Substitutions in a Nanobody Designed Against a Ferredoxin Subunit

The target is the ferredoxin subunit of a non-heme iron oxygenase from Betaproteobacteria.

Target sequence: MNTNWTDLMPLTDSFEGEVVRVELANKNLAIYQINGKVYCTDNQCTHGNALLSDGVIDGYEIECPFHQGRFDIRDGRVMCDPAEKALKSYPILIKEDRIWVDLN

Starting nanobody, numbered sequentially along the chain: QVQLQESGGGLVQAGGSLRLSCAASGSISGMYQVGWYRQAPGKEREQVAGILSTGTTNYADSVKGRFTISRDNDTVYLQMNSLKPEDTAVYYCAAAKEYISNVPDNVDYWGQGTQVTVSS

Folding the sequences together gives this model.
Amino acid sequence: MNTNWTDLMPLTDSFEGEVVRVELANKNLAIYQINGKVYCTDNQCTHGNALLSDGVIDGYEIECPFHQGRFDIRDGRVMCDPAEKALKSYPILIKEDRIWVDLN
Amino acid sequence: QVQLQESGGGLVQAGGSLRLSCAASGSISGMYQVGWYRQAPGKEREQVAGILSTGTTNYADSVKGRFTISRDNDTVYLQMNSLKPEDTAVYYCAAAKEYISNVPDNVDYWGQGTQVTVSS
Repeated sequence: MNTNWTDLMPLTDSFEGEVVRVELANKNLAIYQINGKVYCTDNQCTHGNALLSDGVIDGYEIECPFHQGRFDIRDGRVMCDPAEKALKSYPILIKEDRIWVDLN
Repeated sequence: QVQLQESGGGLVQAGGSLRLSCAASGSISGMYQVGWYRQAPGKEREQVAGILSTGTTNYADSVKGRFTISRDNDTVYLQMNSLKPEDTAVYYCAAAKEYISNVPDNVDYWGQGTQVTVSS
């Protein structure tokens, strides 16, 4: 369970209703907090060169800033056009006031 | 070791209010989340409200605007207003040390539960 967790950021740097970008060596991640729960997907929109961290959260959906495609933040699935390919979502561990992610 | 004990349940008429309390026998300051769950007869246990270690609160959609969770040191409260018959359930205090997103809710400590009955 804990063998594949990558330390991302303090929990206190993630805020209700907001999305933040976390850039690692070869990964660009979006971290969301909705109703006190934290979620993680790739930050690159699958429909273009837009970052979801620049988009708008509406309920459990993230809207891409350029073409208004929408994805479910909880699992990355496509919710509306023009998005056609799901985001990769990642398991999150919250422990000791820090956010960790499983990138495998 | 943490032990949780609920109080404040009972019978109330629809539209009424109750305030639940949860006393912890040890410190809950290091928990990821403390909060309240409920289980109605024949239904699965569901989270009603929680407070994260950061102070952020969350609520089930069915209780937003009517219920308020609060915390004073190692005591957690649930103020329940505008109660409806569908709020009838056993209410449990719960504490979790950590959260893992792709597994079922992991609660480390449960209280014994307190019955709330809302008559029409």

All structures and binding changes described here come from computer prediction, and none has been measured in the lab.

1. Q: What happens when the nanobody's CDR3 takes two substitutions, Ser101 to Asn and Asn102 to Phe? A: The mutant ranks lower than the starting design, which remains the incumbent. Ser101 originally rests against the target's Ile92 and hydrogen-bonds to its backbone, while Asn102 lies against the target's Pro91. The mutant cannot be placed reliably on the target, so its contacts are unknown. Larger side chains may crowd this spot, but neither substitution can be singled out.

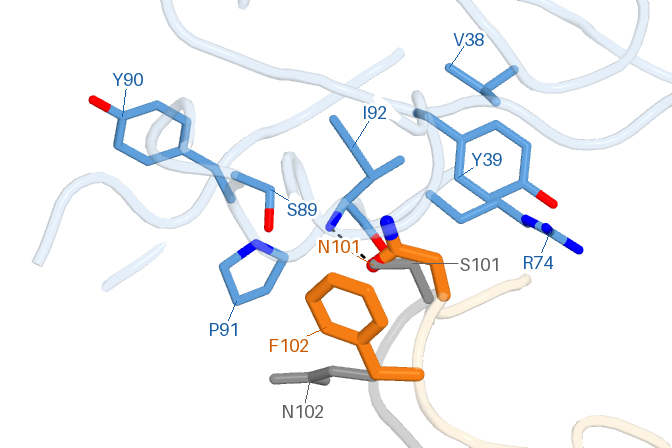
Ser101 to Asn and Asn102 to Phe near the target's Tyr39, Pro91 and Ile92, with old side chains gray, new ones orange and target residues blue. Throughout, dashed lines are the polar contacts of just the one model drawn; only those that persist from model to model count as bonds in the text.

2. Q: How does the nanobody fare with Thr56 to Ile in CDR2 and Lys97 to Glu in CDR3? A: It comes out ahead in the prediction, and both substitutions are carried forward. Ile56, like the threonine before it, only grazes the target's Glu16, Gln33 and Gly36. Lys97 had no consistent partner, whereas Glu97 brushes the target's Ile94 and Lys95. Elsewhere, the nanobody's Thr54 loses contact with Thr12, and its Asn102 with Pro91. A negative charge may suit the neighborhood of Lys95, but these faint contacts do not settle which substitution helps.

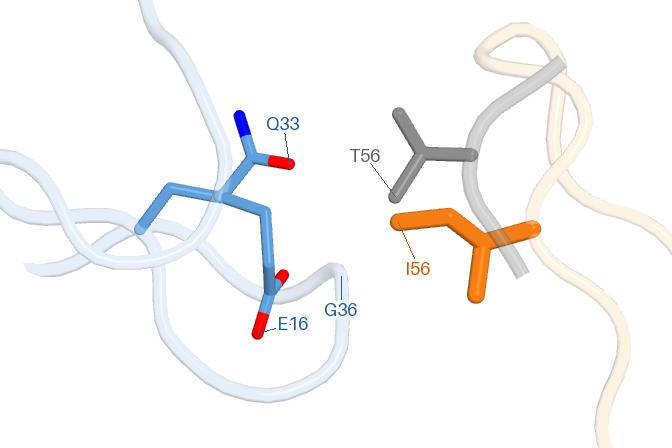
Thr56 to Ile, with the target's Glu16, Gln33 and Gly36.

3. Q: What does removing a hydroxyl group from CDR3, by Tyr99 to Phe, do? A: This is predicted to boost binding, and the mutant becomes the incumbent. Phe99 keeps the tyrosine's contacts with the target's Lys37 and Ile94, including a hydrogen bond between its own backbone and that of Ile94, and adds Val38 and Tyr39. The nanobody's Ser101 also reaches Tyr39, its Asn102 returns to Pro91 and its Tyr32 regains a hydrogen bond to the Gly36 backbone, although its Ile100 loses Trp5. A ring without the polar tip probably settles better against this largely nonpolar patch.

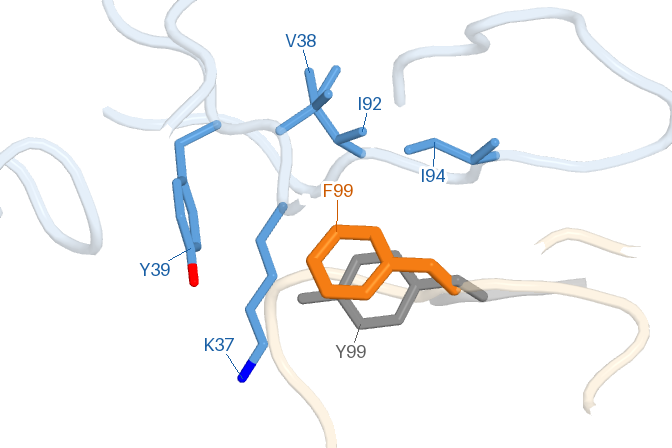
Tyr99 to Phe, with the target's Lys37, Val38, Tyr39, Ile92 and Ile94.

4. Q: What is the effect of Thr54 to Leu in CDR2? A: The mutant scores about level with the incumbent and is not kept. Thr54 sits against Leu11, in a helix of the target, and the longer leucine touches both Leu11 and Thr12. Pairing two leucines is reasonable chemistry, yet the added contact here appears to count for little.

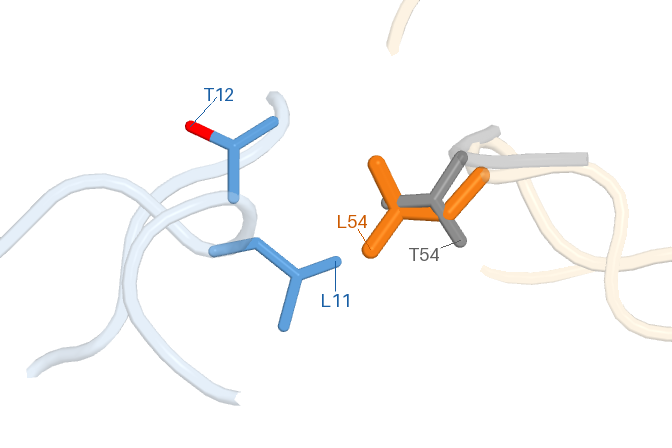
Thr54 to Leu, with the target's Leu11 and Thr12.

5. Q: Suppose Tyr32 to Asn in CDR1 is combined with Ser53 to Trp in CDR2: what follows? A: The pair is strongly disfavored by the calculation and is discarded. In the incumbent, Tyr32 leans on the target's Ile94 and hydrogen-bonds to the backbone of Gly36, while Ser53 hydrogen-bonds to the target's Asp97. No dependable arrangement of the complex emerges for the mutant. Asparagine may be too short to replace the ring, or tryptophan too bulky for the serine's place, or both.

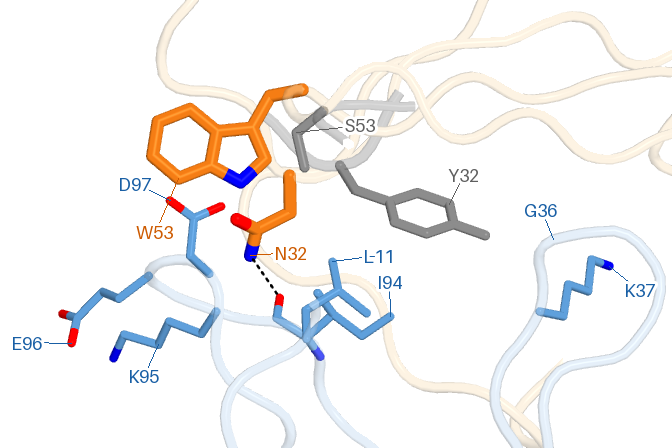
Tyr32 to Asn and Ser53 to Trp, with target residues including Gly36, Ile94 and Asp97.

6. Q: And what of Ser53 to Asp, made alone? A: The prediction is essentially unchanged, so the incumbent keeps its serine. The hydrogen bond to the target's Asp97 gives way to simple contact between two negatively charged side chains. Like charges should repel, but Asp97 lies in a loop, where movement or surrounding water might soften the cost. The serine's hydrogen bond evidently is not essential in the model.

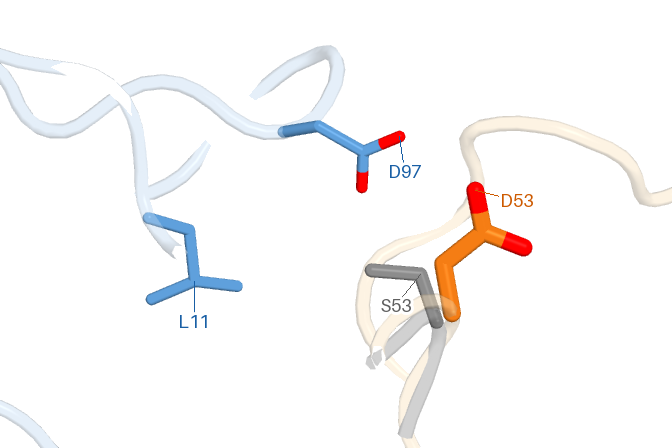
Ser53 to Asp, with the target's Leu11 and Asp97.

7. Q: How does a larger ring in CDR3, Phe99 to Trp, compare? A: The mutant ranks higher and takes over as the incumbent. Trp99 touches the same target residues as phenylalanine, namely Lys37, Val38, Tyr39 and Ile94, and preserves the backbone hydrogen bond with Ile94. Next door, the nanobody's Ile100 recovers its contact with the target's Trp5. The broader indole ring plausibly covers more of the surface formed by these two target strands.

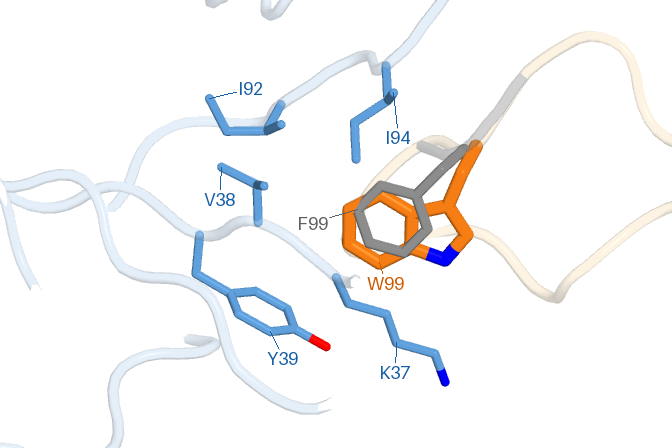
Phe99 to Trp, with the target's Lys37, Val38, Tyr39, Ile92 and Ile94.

8. Q: What comes of Ser53 to Gly in CDR2 together with Ser101 to Asn in CDR3? A: This mutant falls far behind in the prediction, and both serines stay. Gly53 gives up the hydrogen bond to the target's Asp97 and finds no lasting contact. Asn101 retains the serine's contacts with the target's Tyr39 and Ile92, including the hydrogen bonds to the Ile92 backbone, and adds Pro91. The contacts hardly explain so large a drop, since Asp53 lost the same hydrogen bond harmlessly. Glycine may loosen CDR2, or asparagine may strain the fit of CDR3.

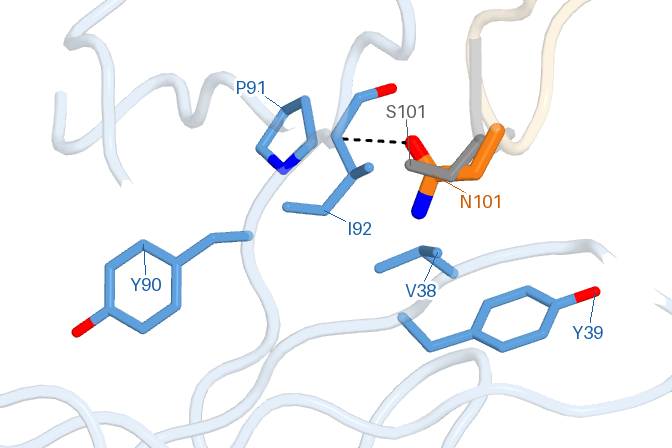
Ser101 to Asn, with the target's Val38, Tyr39, Tyr90, Pro91 and Ile92.

9. Q: Where does Trp99 to Leu, an aliphatic side chain for an aromatic one, leave the design? A: It scores far below the incumbent, so Trp99 is retained. Tryptophan spans the target's Lys37, Val38, Tyr39 and Ile94, whereas with leucine the model finds no trustworthy placement of the nanobody. Because this substitution is made alone, the loss belongs to position 99. Hydrophobicity by itself seems insufficient, and the site probably needs a broad, flat ring.

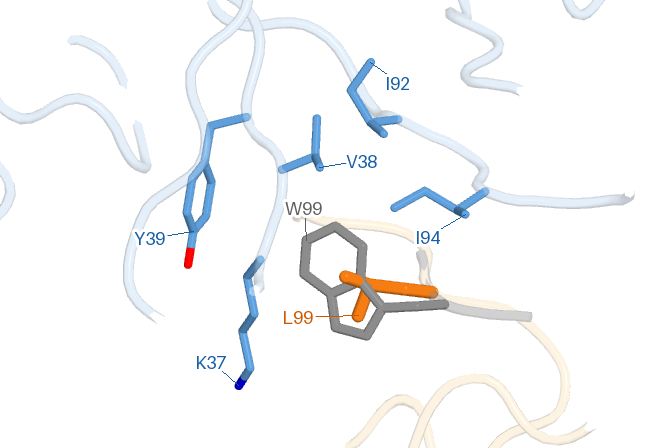
Trp99 to Leu, with the target's Lys37, Val38, Tyr39, Ile92 and Ile94.

10. Q: What changes when CDR1 gains a side chain through Gly30 to His? A: The calculation has no real preference, and the incumbent stands. Glycine makes only glancing contact with Glu96, in a loop of the target, and histidine does the same. The new ring could in principle hydrogen-bond to a glutamate, but no such bond appears.

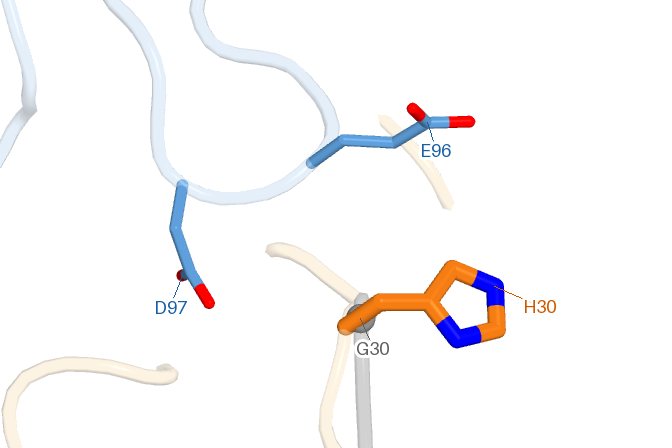
Gly30 to His, with the target's Glu96 and Asp97.

11. Q: How do Tyr32 to Gly in CDR1 and Trp99 to Tyr in CDR3 perform together? A: They are predicted to diminish binding sharply, and neither is adopted. Both original rings lie against the target's Ile94, with Tyr32 also bonding to the Gly36 backbone and Trp99 covering Lys37 through Tyr39. The mutant's position on the target is too uncertain to read contacts from. Tyr99 was workable in the starting design, which casts suspicion on the loss of Tyr32, but tyrosine also ranked below the other aromatics at 99, so both may contribute.

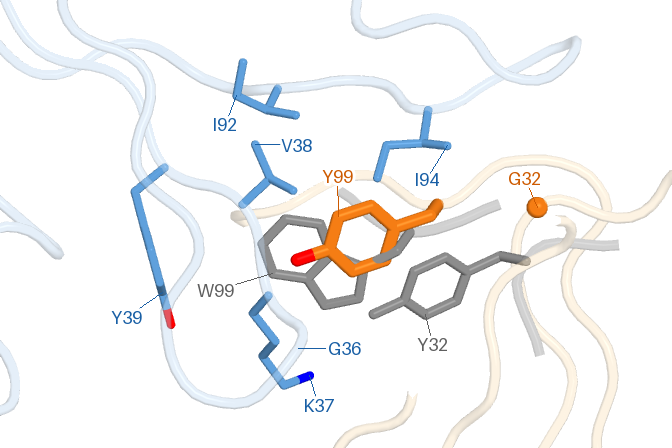
Trp99 to Tyr and Tyr32 to Gly, with target residues including Gly36, Lys37, Tyr39 and Ile94.

12. Q: What results from trimming a charged CDR3 residue, Glu98 to Ala? A: The mutant ranks about the same, and Glu98 stays. The glutamate lies against the target's Leu93 and Lys95 and forms a salt bridge with that lysine, while alanine keeps only a plain contact with Lys95. Salt bridges at a protein surface often yield little net benefit, because water solvates the separate charges well, and that may be the case here.

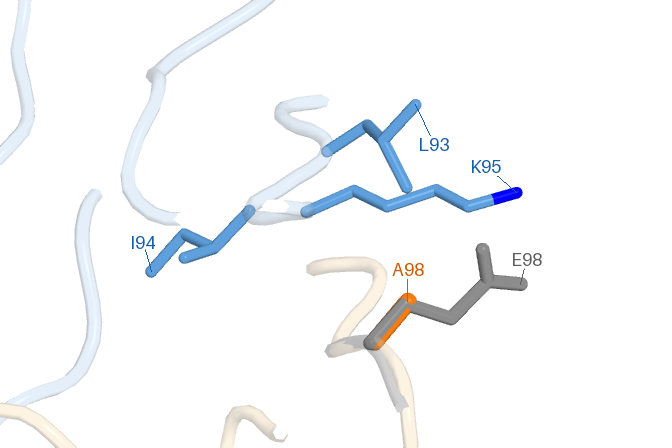
Glu98 to Ala, with the target's Leu93, Ile94 and Lys95.

13. Q: How is Ile100 to Met in CDR3 received? A: It comes out roughly even in the prediction and is set aside. Ile100 touches the target's Trp5 and Leu93, and the more flexible methionine touches only Leu93. Either nonpolar side chain seems adequate beside Leu93. The Trp5 contact appears dispensable, which agrees with its disappearance in the higher-ranking Phe99 mutant.

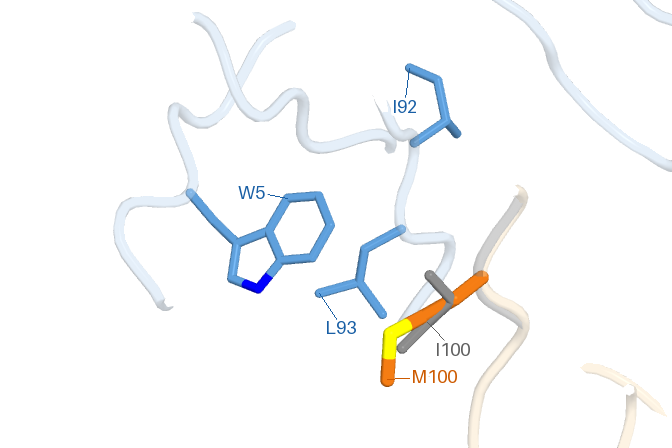
Ile100 to Met, with the target's Trp5, Ile92 and Leu93.

14. Q: What about Met31 to Phe in CDR1, paired with Asn106 to Lys in CDR3? A: The mutant is favored by the calculation and becomes the incumbent, with both substitutions. Neither position holds a consistent contact with the target, before or after, so the contacts offer no explanation. An indirect effect on the shape of the nanobody's loops is conceivable, and it could come from either substitution or both.

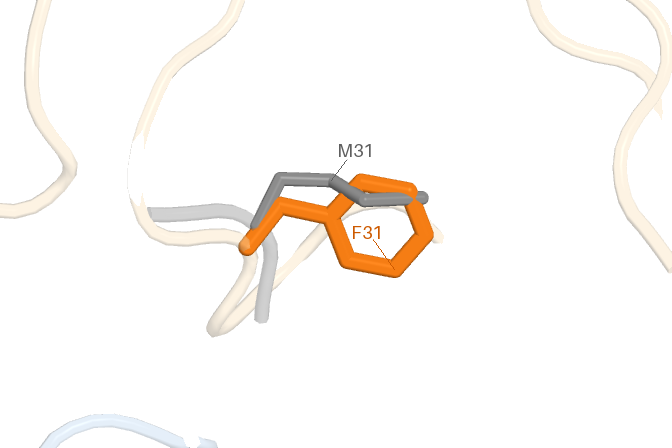
Met31 to Phe, with no target residue close enough to be drawn.

15. Q: What does shortening a CDR2 side chain, by Leu52 to Val, bring? A: No appreciable change in binding is predicted, and the incumbent keeps Leu52. Leucine presses against the target's Gly36, which valine scarcely reaches. Meanwhile, the nanobody's Ile56 comes into firmer contact with the target's Glu16 and Gly36, perhaps making up for what the shorter side chain gives away.

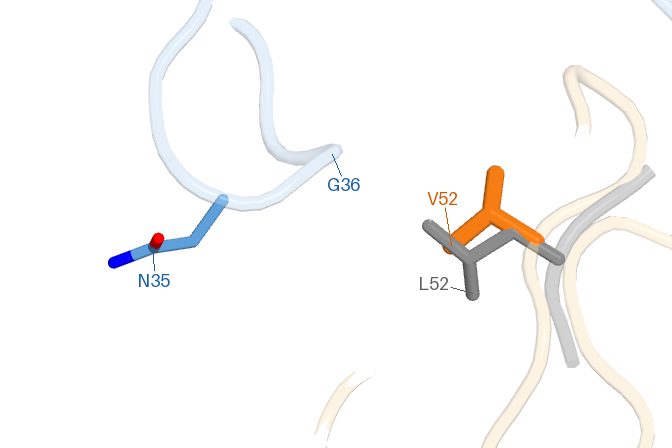
Leu52 to Val, with the target's Asn35 and Gly36.

16. Q: How does the design respond to Tyr32 to Phe in CDR1 along with Ser101 to Gly in CDR3? A: It ranks much lower, and the incumbent is unchanged. Phe32 still touches the target's Ile94 and adds Lys37, but has no hydroxyl to bond to the Gly36 backbone. Gly101 keeps the backbone-to-backbone hydrogen bond with the target's Ile92, yet loses the serine's other bond to that backbone and its close fit against Tyr39 and Ile92. Both hydroxyls plausibly help anchor the nanobody, although their separate contributions are unknown.

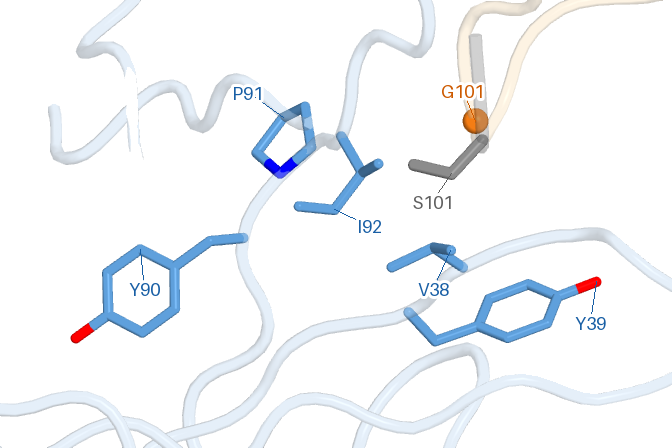
Ser101 to Gly, with the target's Val38, Tyr39, Tyr90, Pro91 and Ile92.

The best design overall is mutant 14, which scores far above the start and has a confidently predicted interface. It carries Met31 to Phe, Thr56 to Ile, Lys97 to Glu, Tyr99 to Trp and Asn106 to Lys.

Final sequence: QVQLQESGGGLVQAGGSLRLSCAASGSISGFYQVGWYRQAPGKEREQVAGILSTGITNYADSVKGRFTISRDNDTVYLQMNSLKPEDTAVYYCAAAEEWISNVPDKVDYWGQGTQVTVSS

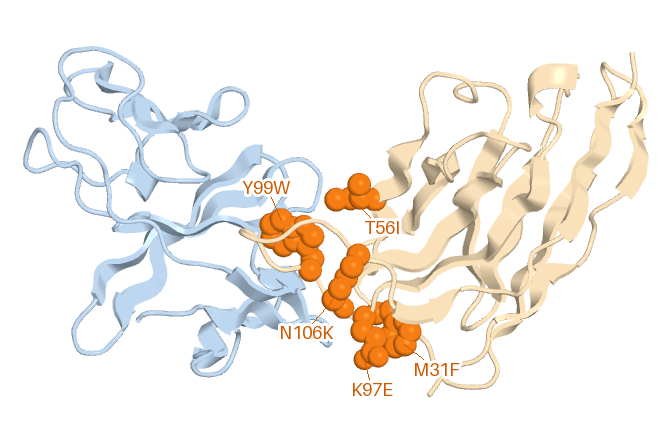
The whole final complex, with the target pale blue, the nanobody pale orange and the side chains that differ from the start shown as orange spheres.

What, then, does this target want? The predictions favor a CDR3 that lies along the target strand from Ile92 to Lys95, with backbone hydrogen bonds from nanobody positions 99 and 101. The clearest preference is at 99, for a large aromatic ring covering the target's Lys37, Val38, Tyr39 and Ile94: tryptophan leads, followed by phenylalanine and then tyrosine, and leucine is to be avoided. The predictions also favor keeping the nanobody's Tyr32 and Ser101, whose hydroxyls can reach the target backbone at Gly36 and Ile92. Every mutant that replaces either ranks lower, though each carries a second substitution.

The surrounding nanobody positions are more forgiving in the calculation. Isoleucine or methionine serves at 100, leucine or valine at 52, and threonine or leucine at 54, while the salt bridge from Glu98 is optional. Position 53 accepts serine or aspartate, but glycine and tryptophan appear only in strongly disfavored pairs and warrant caution. Ile56 with Glu97, and Phe31 with Lys106, are favored as pairs for reasons that remain unclear. Above all, the predictions favor a broad ring at 99 with the hydrogen bonds to the target's backbone left intact around it.